Fitting an antibody Fv to a GFA family protein

The chemical problem at this site is a mixed surface. Arginines and acidic residues, which are costly to strip of water, lie beside loops of small residues and exposed backbone. The target is a GFA family protein from Alphaproteobacteria, possibly one domain of it, and the binder is an antibody Fv. All structures and binding outcomes here are computed predictions, not measurements.

Target sequence: MAEAHEGGCLCGRVRFRVTGPPIRTSVCHCAFCQRRTGSAFAVLPFFKAEAVEMTGAAPATYRHVSDESGRWLEVEFCPRCGANTGLRVERAPQGRVIAGGCFDDPGWFGVDRHIWTRSKLPWVALPADCVLEEKG

Starting binder: VH: DVQLQESGPSLVKPSQTLSLTCSVTGDSITRTAYSWIRKFPGNRLEYMGYVDALGEAAYNPSLKSRISITRDTSKNQYYLDLNSVTTEDTATYYCANYALAYWGQGTLVTVSA VL: DIVLTQSPATLSVTPGNSVSLSCRASQSVGKELHWYQQKSHESPRLLIKAASTLASGIPSRFSGSGSGTDFTLSINSVETEDFGMYFCQQSEEDIYTFGGGTKLEIK

Co-folded model of the target and the binder:
Amino acid sequence: MAEAHEGGCLCGRVRFRVTGPPIRTSVCHCAFCQRRTGSAFAVLPFFKAEAVEMTGAAPATYRHVSDESGRWLEVEFCPRCGANTGLRVERAPQGRVIAGGCFDDPGWFGVDRHIWTRSKLPWVALPADCVLEEKG
Amino acid sequence: DVQLQESGPSLVKPSQTLSLTCSVTGDSITRTAYSWIRKFPGNRLEYMGYVDALGEAAYNPSLKSRISITRDTSKNQYYLDLNSVTTEDTATYYCANYALAYWGQGTLVTVSA
Amino acid sequence: DIVLTQSPATLSVTPGNSVSLSCRASQSVGKELHWYQQKSHESPRLLIKAASTLASGIPSRFSGSGSGTDFTLSINSVETEDFGMYFCQQSEEDIYTFGGGTKLEIK
Repeated sequence: MAEAHEGGCLCGRVRFRVTGPPIRTSVCHCAFCQRRTGSAFAVLPFFKAEAVEMTGAAPATYRHVSDESGRWLEVEFCPRCGANTGLRVERAPQGRVIAGGCFDDPGWFGVDRHIWTRSKLPWVALPADCVLEEKG
Repeated sequence: DVQLQESGPSLVKPSQTLSLTCSVTGDSITRTAYSWIRKFPGNRLEYMGYVDALGEAAYNPSLKSRISITRDTSKNQYYLDLNSVTTEDTATYYCANYALAYWGQGTLVTVSA
Repeated sequence: DIVLTQSPATLSVTPGNSVSLSCRASQSVGKELHWYQQKSHESPRLLIKAASTLASGIPSRFSGSGSGTDFTLSINSVETEDFGMYFCQQSEEDIYTFGGGTKLEIK
């Protein structure tokens, strides 16, 4: 029986429920993720789209198109409180990222890998037992 | 499962304050926003406003000078106060979650001298 | 305010026939349009969320379509339990509005 996990934004207008574990959870250290989150890195559990149910208001979106690759990425957020709730990416249209910090109890998932570690802030320590990738 | 139940008086005199309570079970009112809606005679629905997971409220502009939505997280209840009521405020009042997926049974409030 | 106009106001139908109900928004609401059923002496019941997603426990004879300003609720092979009021609701703005309703009644 697959476990369900719920979460949402700060003001509770955007809510979600996921069923089952993420396909993969990455911690991304790239400059784009640093700037968009205002943090040292982003925690990116990635789910099949059908595993994610929106149970409150749908998030607002901001679409970014990379100047280098031409590929889009959609940042999902609550337009009232500003919380980043997820991402969608062109390369994985059947998937959906939930911002890991938005789960009500965020300790349930593990981290599989750290990506873009060449852009890691110098005071962040990497775990010894994770896959480390200098690029995404 | 989330369950909501309205309670309060069924008769209020004009110029008084209409006060209702919504009791929520099966979810914490600190996790999502919760709403008040009313249905007038003649089947018109009006969204009155909500209180969010942080305890901040937002109101329908048509009511903003008269309405207050508050909560008590220790009782898992939230409240509607509608000041200076008239007979035009006679309606069935519902509480619901923000997505409007779960509704209370509704309570008829008649405003009459 | 985003105004939702429902038509027709009343729709008479013989059970077994199919019907469509219209909701038109005064400005685009994207897919943020939801449908509710309300029978006499009951609370509203969510049927369709986000224009086309069937809510949990709702029979598959109900379906929704549309985006932007024009939306349709369809009921395939109406059953006697389907008679009552139907409302659309927008969530594009955080203070919601409802349509005026369509009464579905037996012919």

Numbering runs sequentially along each chain. Binder residues are labelled VH or VL, and each variant is made from and compared with the template, the best design so far.

1. VH R31H changes a CDR-H1 arginine that lies against target Asp104, forms a salt bridge with it, and hydrogen-bonds through its backbone to target Arg15. With histidine introduced, predicted binding stays about the same. The backbone bond and packing survive, while the salt bridge goes, as does VH Tyr50's packing on target Arg13. The bridge seems to add little in this template, which is kept.

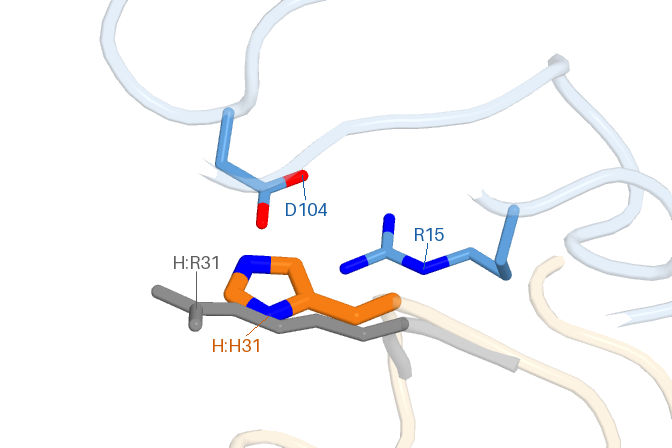
VH R31H with target Arg15 and Asp104, showing the old side chain in gray, the new one in orange and target residues in blue. Only one of the repeated predictions is pictured each time, with dashes for its possible hydrogen bonds; the discussion ignores those that don't recur across predictions.

2. VH A53S adds a hydroxyl to a CDR-H2 alanine that rests on target Cys11 and bonds to it backbone to backbone. The mutation is predicted to be detrimental. Serine keeps those contacts and adds hydrogen bonds to the backbone of target Leu10, Cys11 and Gly12. These may not repay the cost of fitting and desolvating a hydroxyl in a tight space.

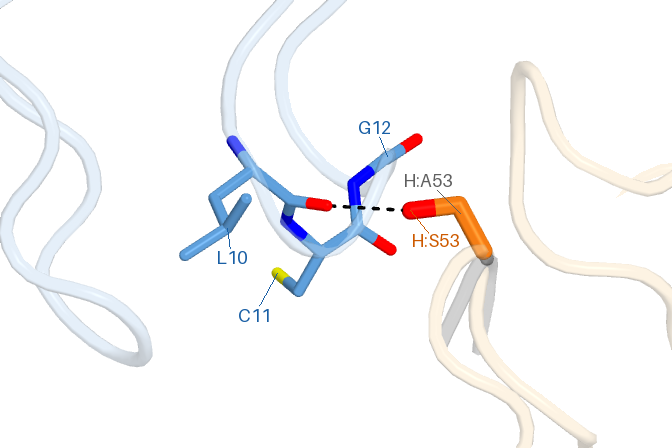
VH A53S with target Leu10, Cys11 and Gly12.

3. VH L54F replaces the CDR-H2 leucine that sits against target Leu10 and Cys11. The model expects binding to fall sharply. The variant cannot be placed reliably, so its contacts are unknown. Hydrophobicity alone is apparently insufficient, and a rigid ring may fit this loop poorly.

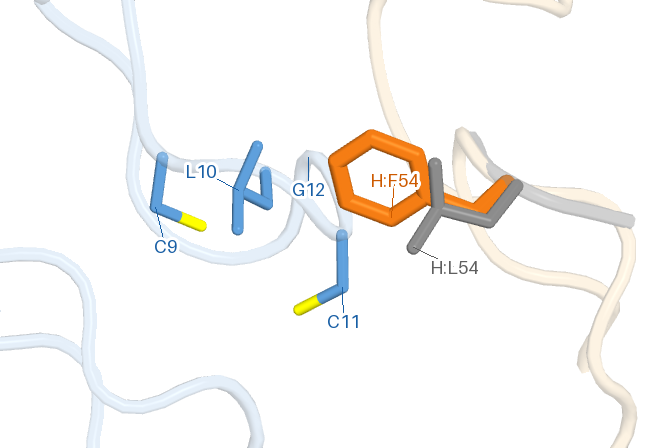
VH L54F overlaid on the template's pose, with target Cys9 through Gly12.

4. VH L54R puts a long, charged side chain at the same contact with target Leu10 and Cys11. By the model's reckoning, this variant is a far weaker binder than the template. Again no dependable complex emerges. Taken with phenylalanine, the result suggests that leucine's size and aliphatic shape suit the spot.

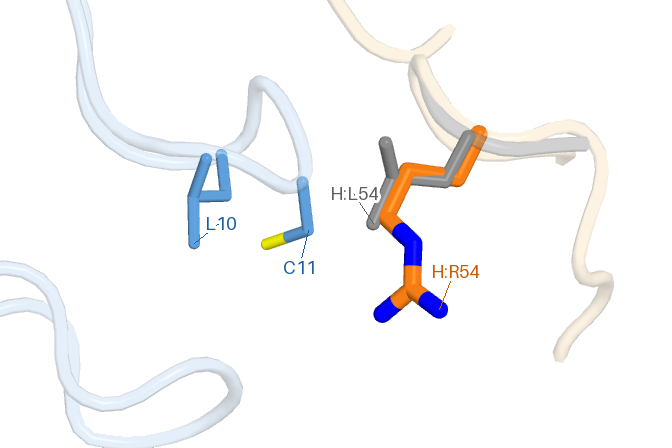
VH L54R with target Leu10 and Cys11.

5. VH A99G removes a CDR-H3 methyl group from a residue that only grazes target Thr55 and Gly56. We'd expect stronger binding than the template's. Glycine brushes target Ala57 too, and contacts shift elsewhere. VH Ala33 settles on target Arg13, and VH Thr32 switches its hydrogen bond from target Gly12 to Arg15. VH Asp27 approaches the like-charged target Glu6, and the salt bridges from VH Arg31 to target Asp104 and VL Lys49 to target Glu53 lapse. Less bulk or more flexibility probably lets the Fv reseat. This variant becomes the template.

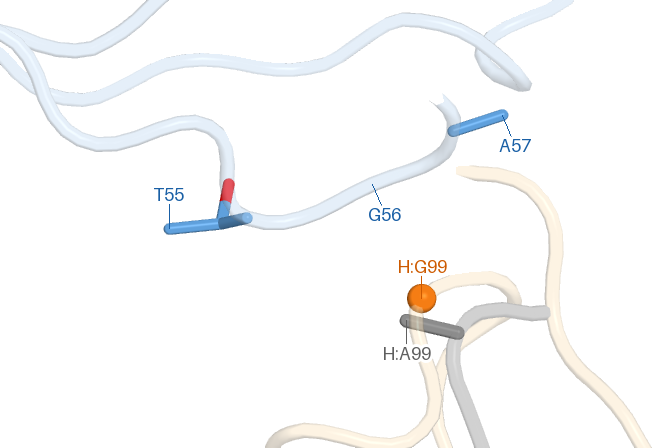
VH A99G with target Thr55, Gly56 and Ala57.

6. VH R31H is tried on the new template, where the arginine still touches target Arg15 and Asp104 but pairs with Asp105. Here the mutation is a predicted setback. Histidine keeps the backbone bond and packing but loses the salt bridge. VH Thr32 reverts to target Gly12, VH Ala33 stops packing on target Arg13, and VL Lys49 on target Met54. Arginine may help hold the new seating, which would explain why a previously neutral mutation now costs something.

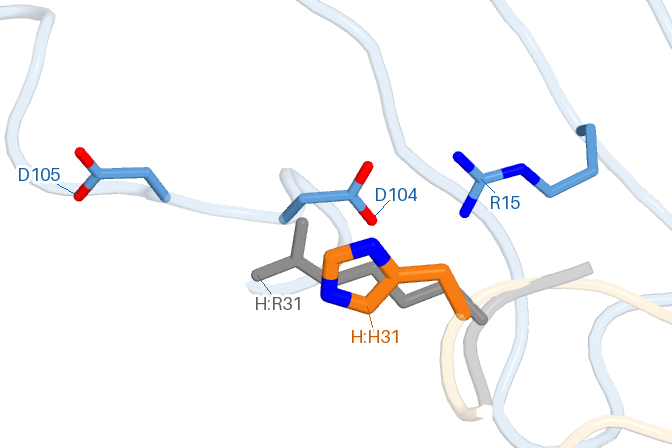
VH R31H with target Arg15, Asp104 and Asp105.

7. VH Y50F removes the hydroxyl from a CDR-H2 tyrosine that packs against target Arg13 and hydrogen-bonds to Arg80. With this change, modelled binding stays about the same. The ring remains on Arg13, and VH Asp52 gains a salt bridge to that arginine, perhaps offsetting the lost hydrogen bond. The template keeps tyrosine.

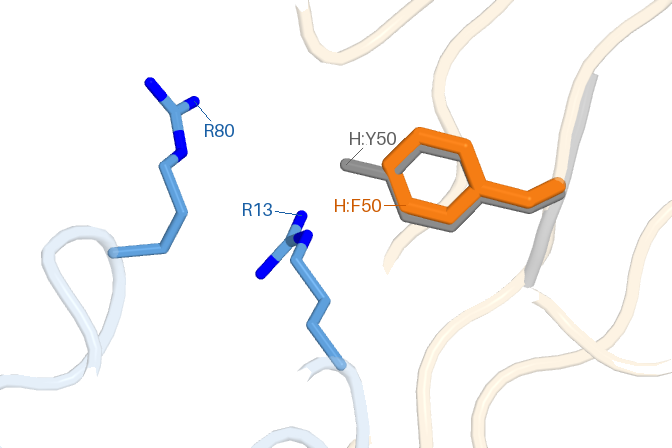
VH Y50F with target Arg13 and Arg80.

8. VH A53I puts a branched side chain where alanine meets target Cys11 backbone to backbone. It is predicted to be severely detrimental. The model finds no convincing arrangement of the complex. As with serine, the likely difficulty is that such a close backbone approach leaves little room beyond a methyl group.

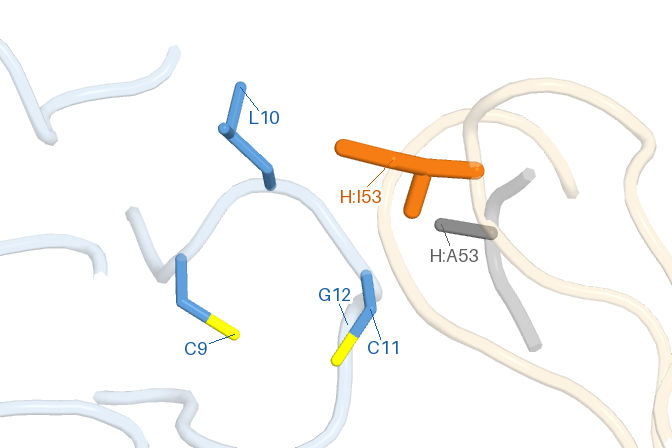
VH A53I with target Cys9 through Gly12.

9. VH A33Q and VH A53Y enlarge two alanines. The first, in CDR-H1, bonds backbone to backbone with target Gly12 and rests on Arg13, and the second does both with target Cys11. For the pair, the model expects binding to fall steeply. No trustworthy pose results. Crowding at position 53 would fit the earlier variants, but glutamine's share cannot be separated.

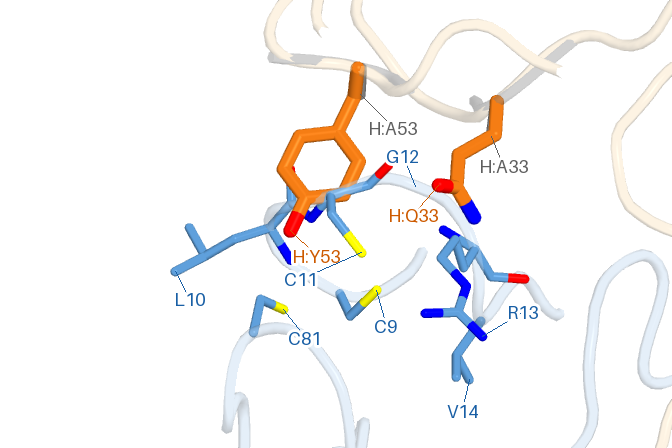
VH A33Q and A53Y overlaid on the template's pose, with target Cys9 through Val14 and Cys81.

10. VH D52H and VH L54A alter CDR-H2, where the aspartate touches target Cys11 and the leucine covers Leu10 and Cys11. By the model's reckoning, this variant binds far more weakly than the template. Its placement is uncertain. Removing an acid near the target's arginines or shrinking the leucine could each be responsible.

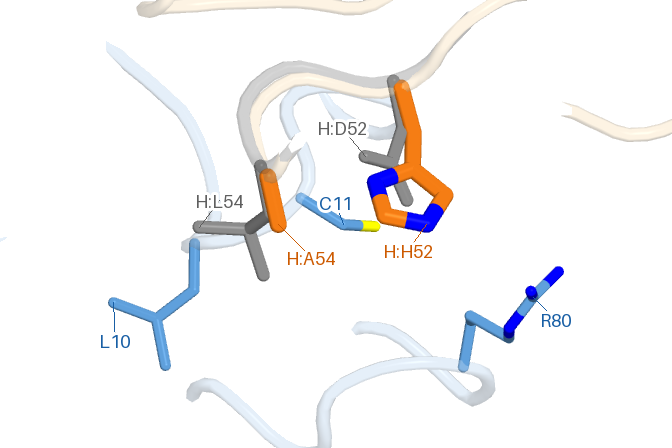
VH D52H and L54A overlaid on the template's pose, with target Leu10, Cys11 and Arg80.

11. VH N97Y replaces a CDR-H3 asparagine that hydrogen-bonds to the backbone of target Thr55. We'd expect much weaker binding than the template's. Tyrosine makes only glancing contact with Thr55, and a regained salt bridge from VH Arg31 to target Asp104 does not compensate. The short amide probably meets the backbone in a geometry that the ring cannot reproduce.

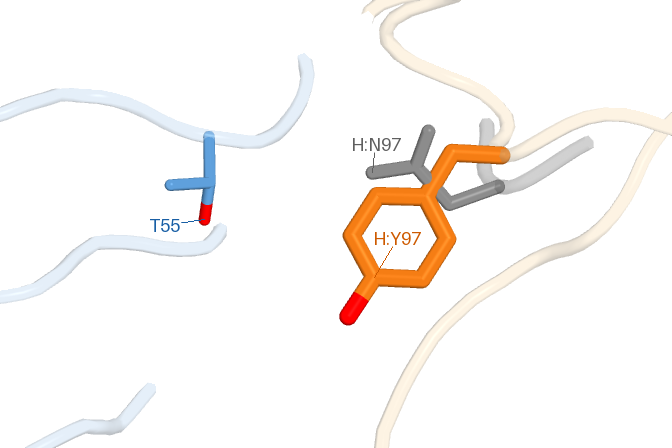
VH N97Y with target Thr55.

12. VL D94N neutralizes the CDR-L3 aspartate that forms a salt bridge with target Arg80. In the model, this is a major setback for binding. Asparagine loses the bridge and merely skims target Arg13, while VL Lys49 stops packing on target Met54. Since amide and acid are nearly the same size, the charge is probably what matters.

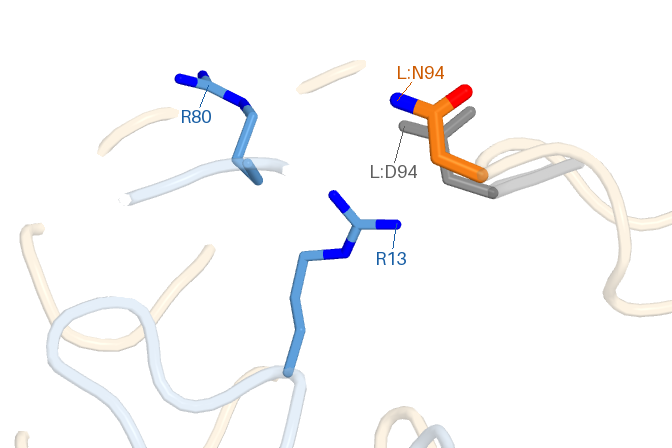
VL D94N with target Arg13 and Arg80.

13. VH R31A and VH Y98K remove the arginine that meets target Arg15, Asp104 and Asp105, and the CDR-H3 ring lying on target Arg13 and Ala57. If both are introduced, predicted binding weakens greatly. The complex has no reliable pose. Lysine could repel Arg13, and alanine cannot pair with Asp105, but neither effect is isolated.

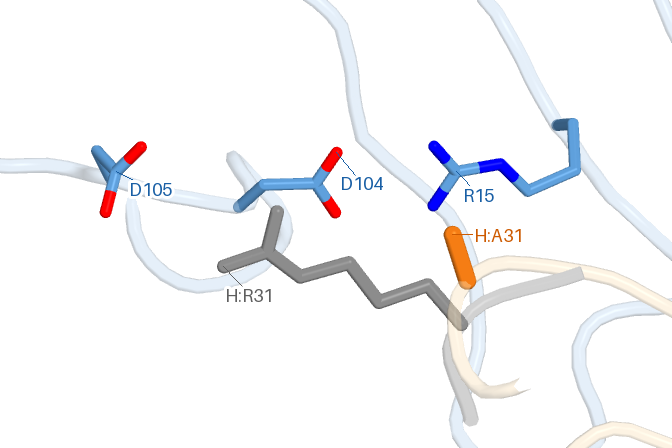
VH R31A overlaid on the template's pose, with target Arg15, Asp104 and Asp105.

14. VH T32R and VH Y102F change a CDR-H1 threonine that packs and hydrogen-bonds with target Arg15, and a CDR-H3 tyrosine that hydrogen-bonds to target Arg17. Together they are predicted to be detrimental. The new arginine pairs with target Glu6 but presses against the like-charged Arg15, and phenylalanine holds no lasting contact. Repulsion, the missing hydroxyl or both may outweigh the new salt bridge.

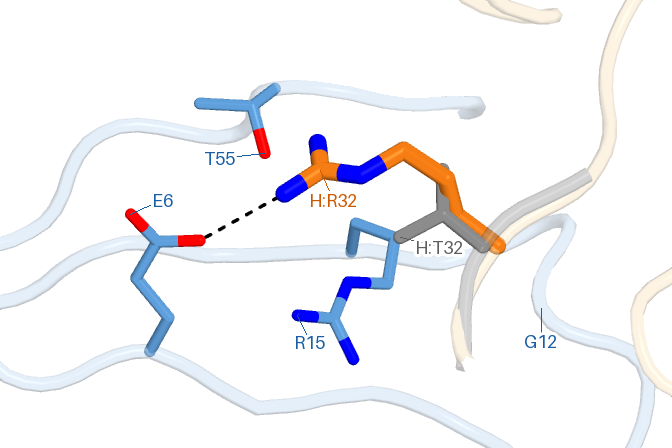
VH T32R with target Glu6, Gly12, Arg15 and Thr55.

15. VH A101Y enlarges a CDR-H3 alanine that scarcely reaches target Thr55. The model expects binding to rise. Tyrosine lies across target Glu53 and Thr55 and hydrogen-bonds to Arg17 and Glu53. VL Ser56 also gains a backbone hydrogen bond to target Glu53, and VL Asp94 a salt bridge to target Arg13. The ring seems to fill unused space while bringing its hydroxyl to polar partners. This variant becomes the template.

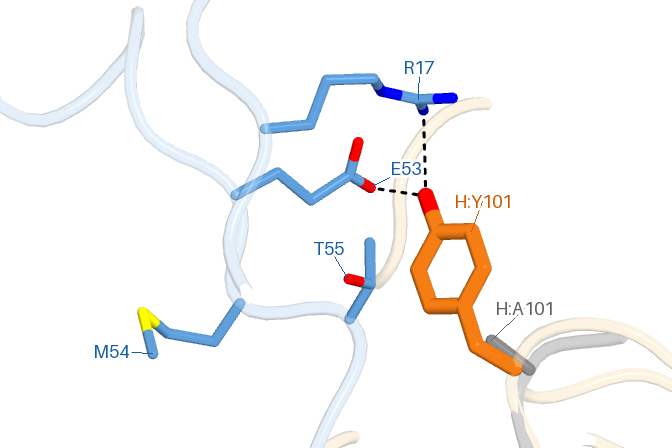
VH A101Y with target Arg17, Glu53, Met54 and Thr55.

16. VH Y98F and VL S91L change a tyrosine that rests on target Arg13 and Ala57, now also hydrogen-bonding to Arg13, and a CDR-L3 serine with no persistent target contact. By the model's reckoning, this variant is a stronger binder than the template. Phenylalanine keeps the packing, and leucine lightly touches the same residues. VH Tyr50 hydrogen-bonds to target Arg80, and the VL Glu93 backbone to target Arg13. VH Leu54 leaves target Cys11, and VL Lys49 loses its packing on target Met54 and its bond to Gly56. A more nonpolar surround may suit Ala57 and the aliphatic stem of Arg13, though neither mutation can be credited alone. Both are carried forward.

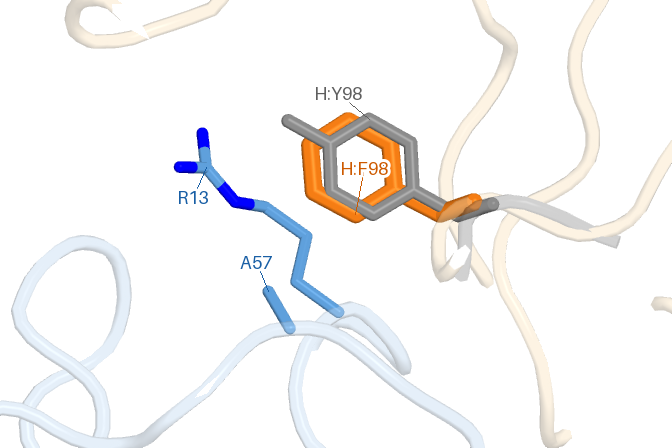
VH Y98F with target Arg13 and Ala57.

The best design carries VH Y98F, A99G and A101Y with VL S91L. Its interface is modelled with confidence, and its predicted binding is far better than the starting binder's.

Final binder: VH: DVQLQESGPSLVKPSQTLSLTCSVTGDSITRTAYSWIRKFPGNRLEYMGYVDALGEAAYNPSLKSRISITRDTSKNQYYLDLNSVTTEDTATYYCANFGLYYWGQGTLVTVSA VL: DIVLTQSPATLSVTPGNSVSLSCRASQSVGKELHWYQQKSHESPRLLIKAASTLASGIPSRFSGSGSGTDFTLSINSVETEDFGMYFCQQLEEDIYTFGGGTKLEIK

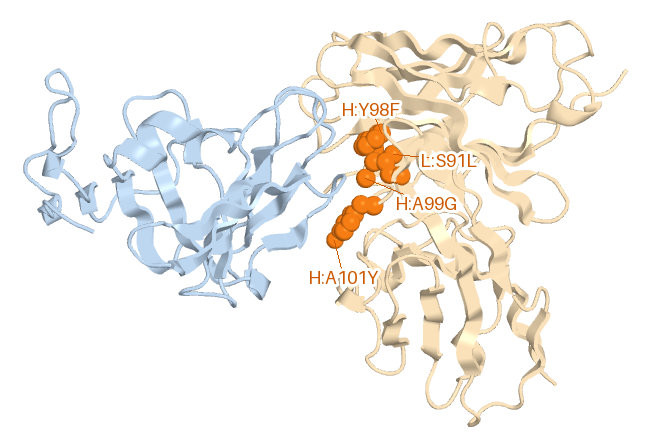
The final complex, with the target in pale blue, the binder in pale orange and side chains that differ from the start as orange spheres.

Against this target, the predictions favor an acid at VL 94 for target Arg80 and Arg13, and aromatic rings at VH 50 and VH 98 against Arg13, where hydroxyls appear optional. Along the target loop from Leu10 to Gly12, they favor alanine at VH 53 and keeping VH Ala33 and Leu54, although the leucine's contact fades in the final model. Around target Thr55, they favor a short amide at VH 97, glycine at VH 99 and a tyrosine at VH 101 that reaches Glu53. VH Arg31 and Thr32 by target Arg15, and VH Tyr102 by target Arg17, are best retained, though the evidence for the last two is joint.

The changes to avoid are added bulk at VH 53 or VH 97, a ring or charge at VH 54, loss of the VL 94 charge and, less certainly, new positive charges beside the target's arginines. An extra hydrogen bond or salt bridge does not by itself improve predicted binding.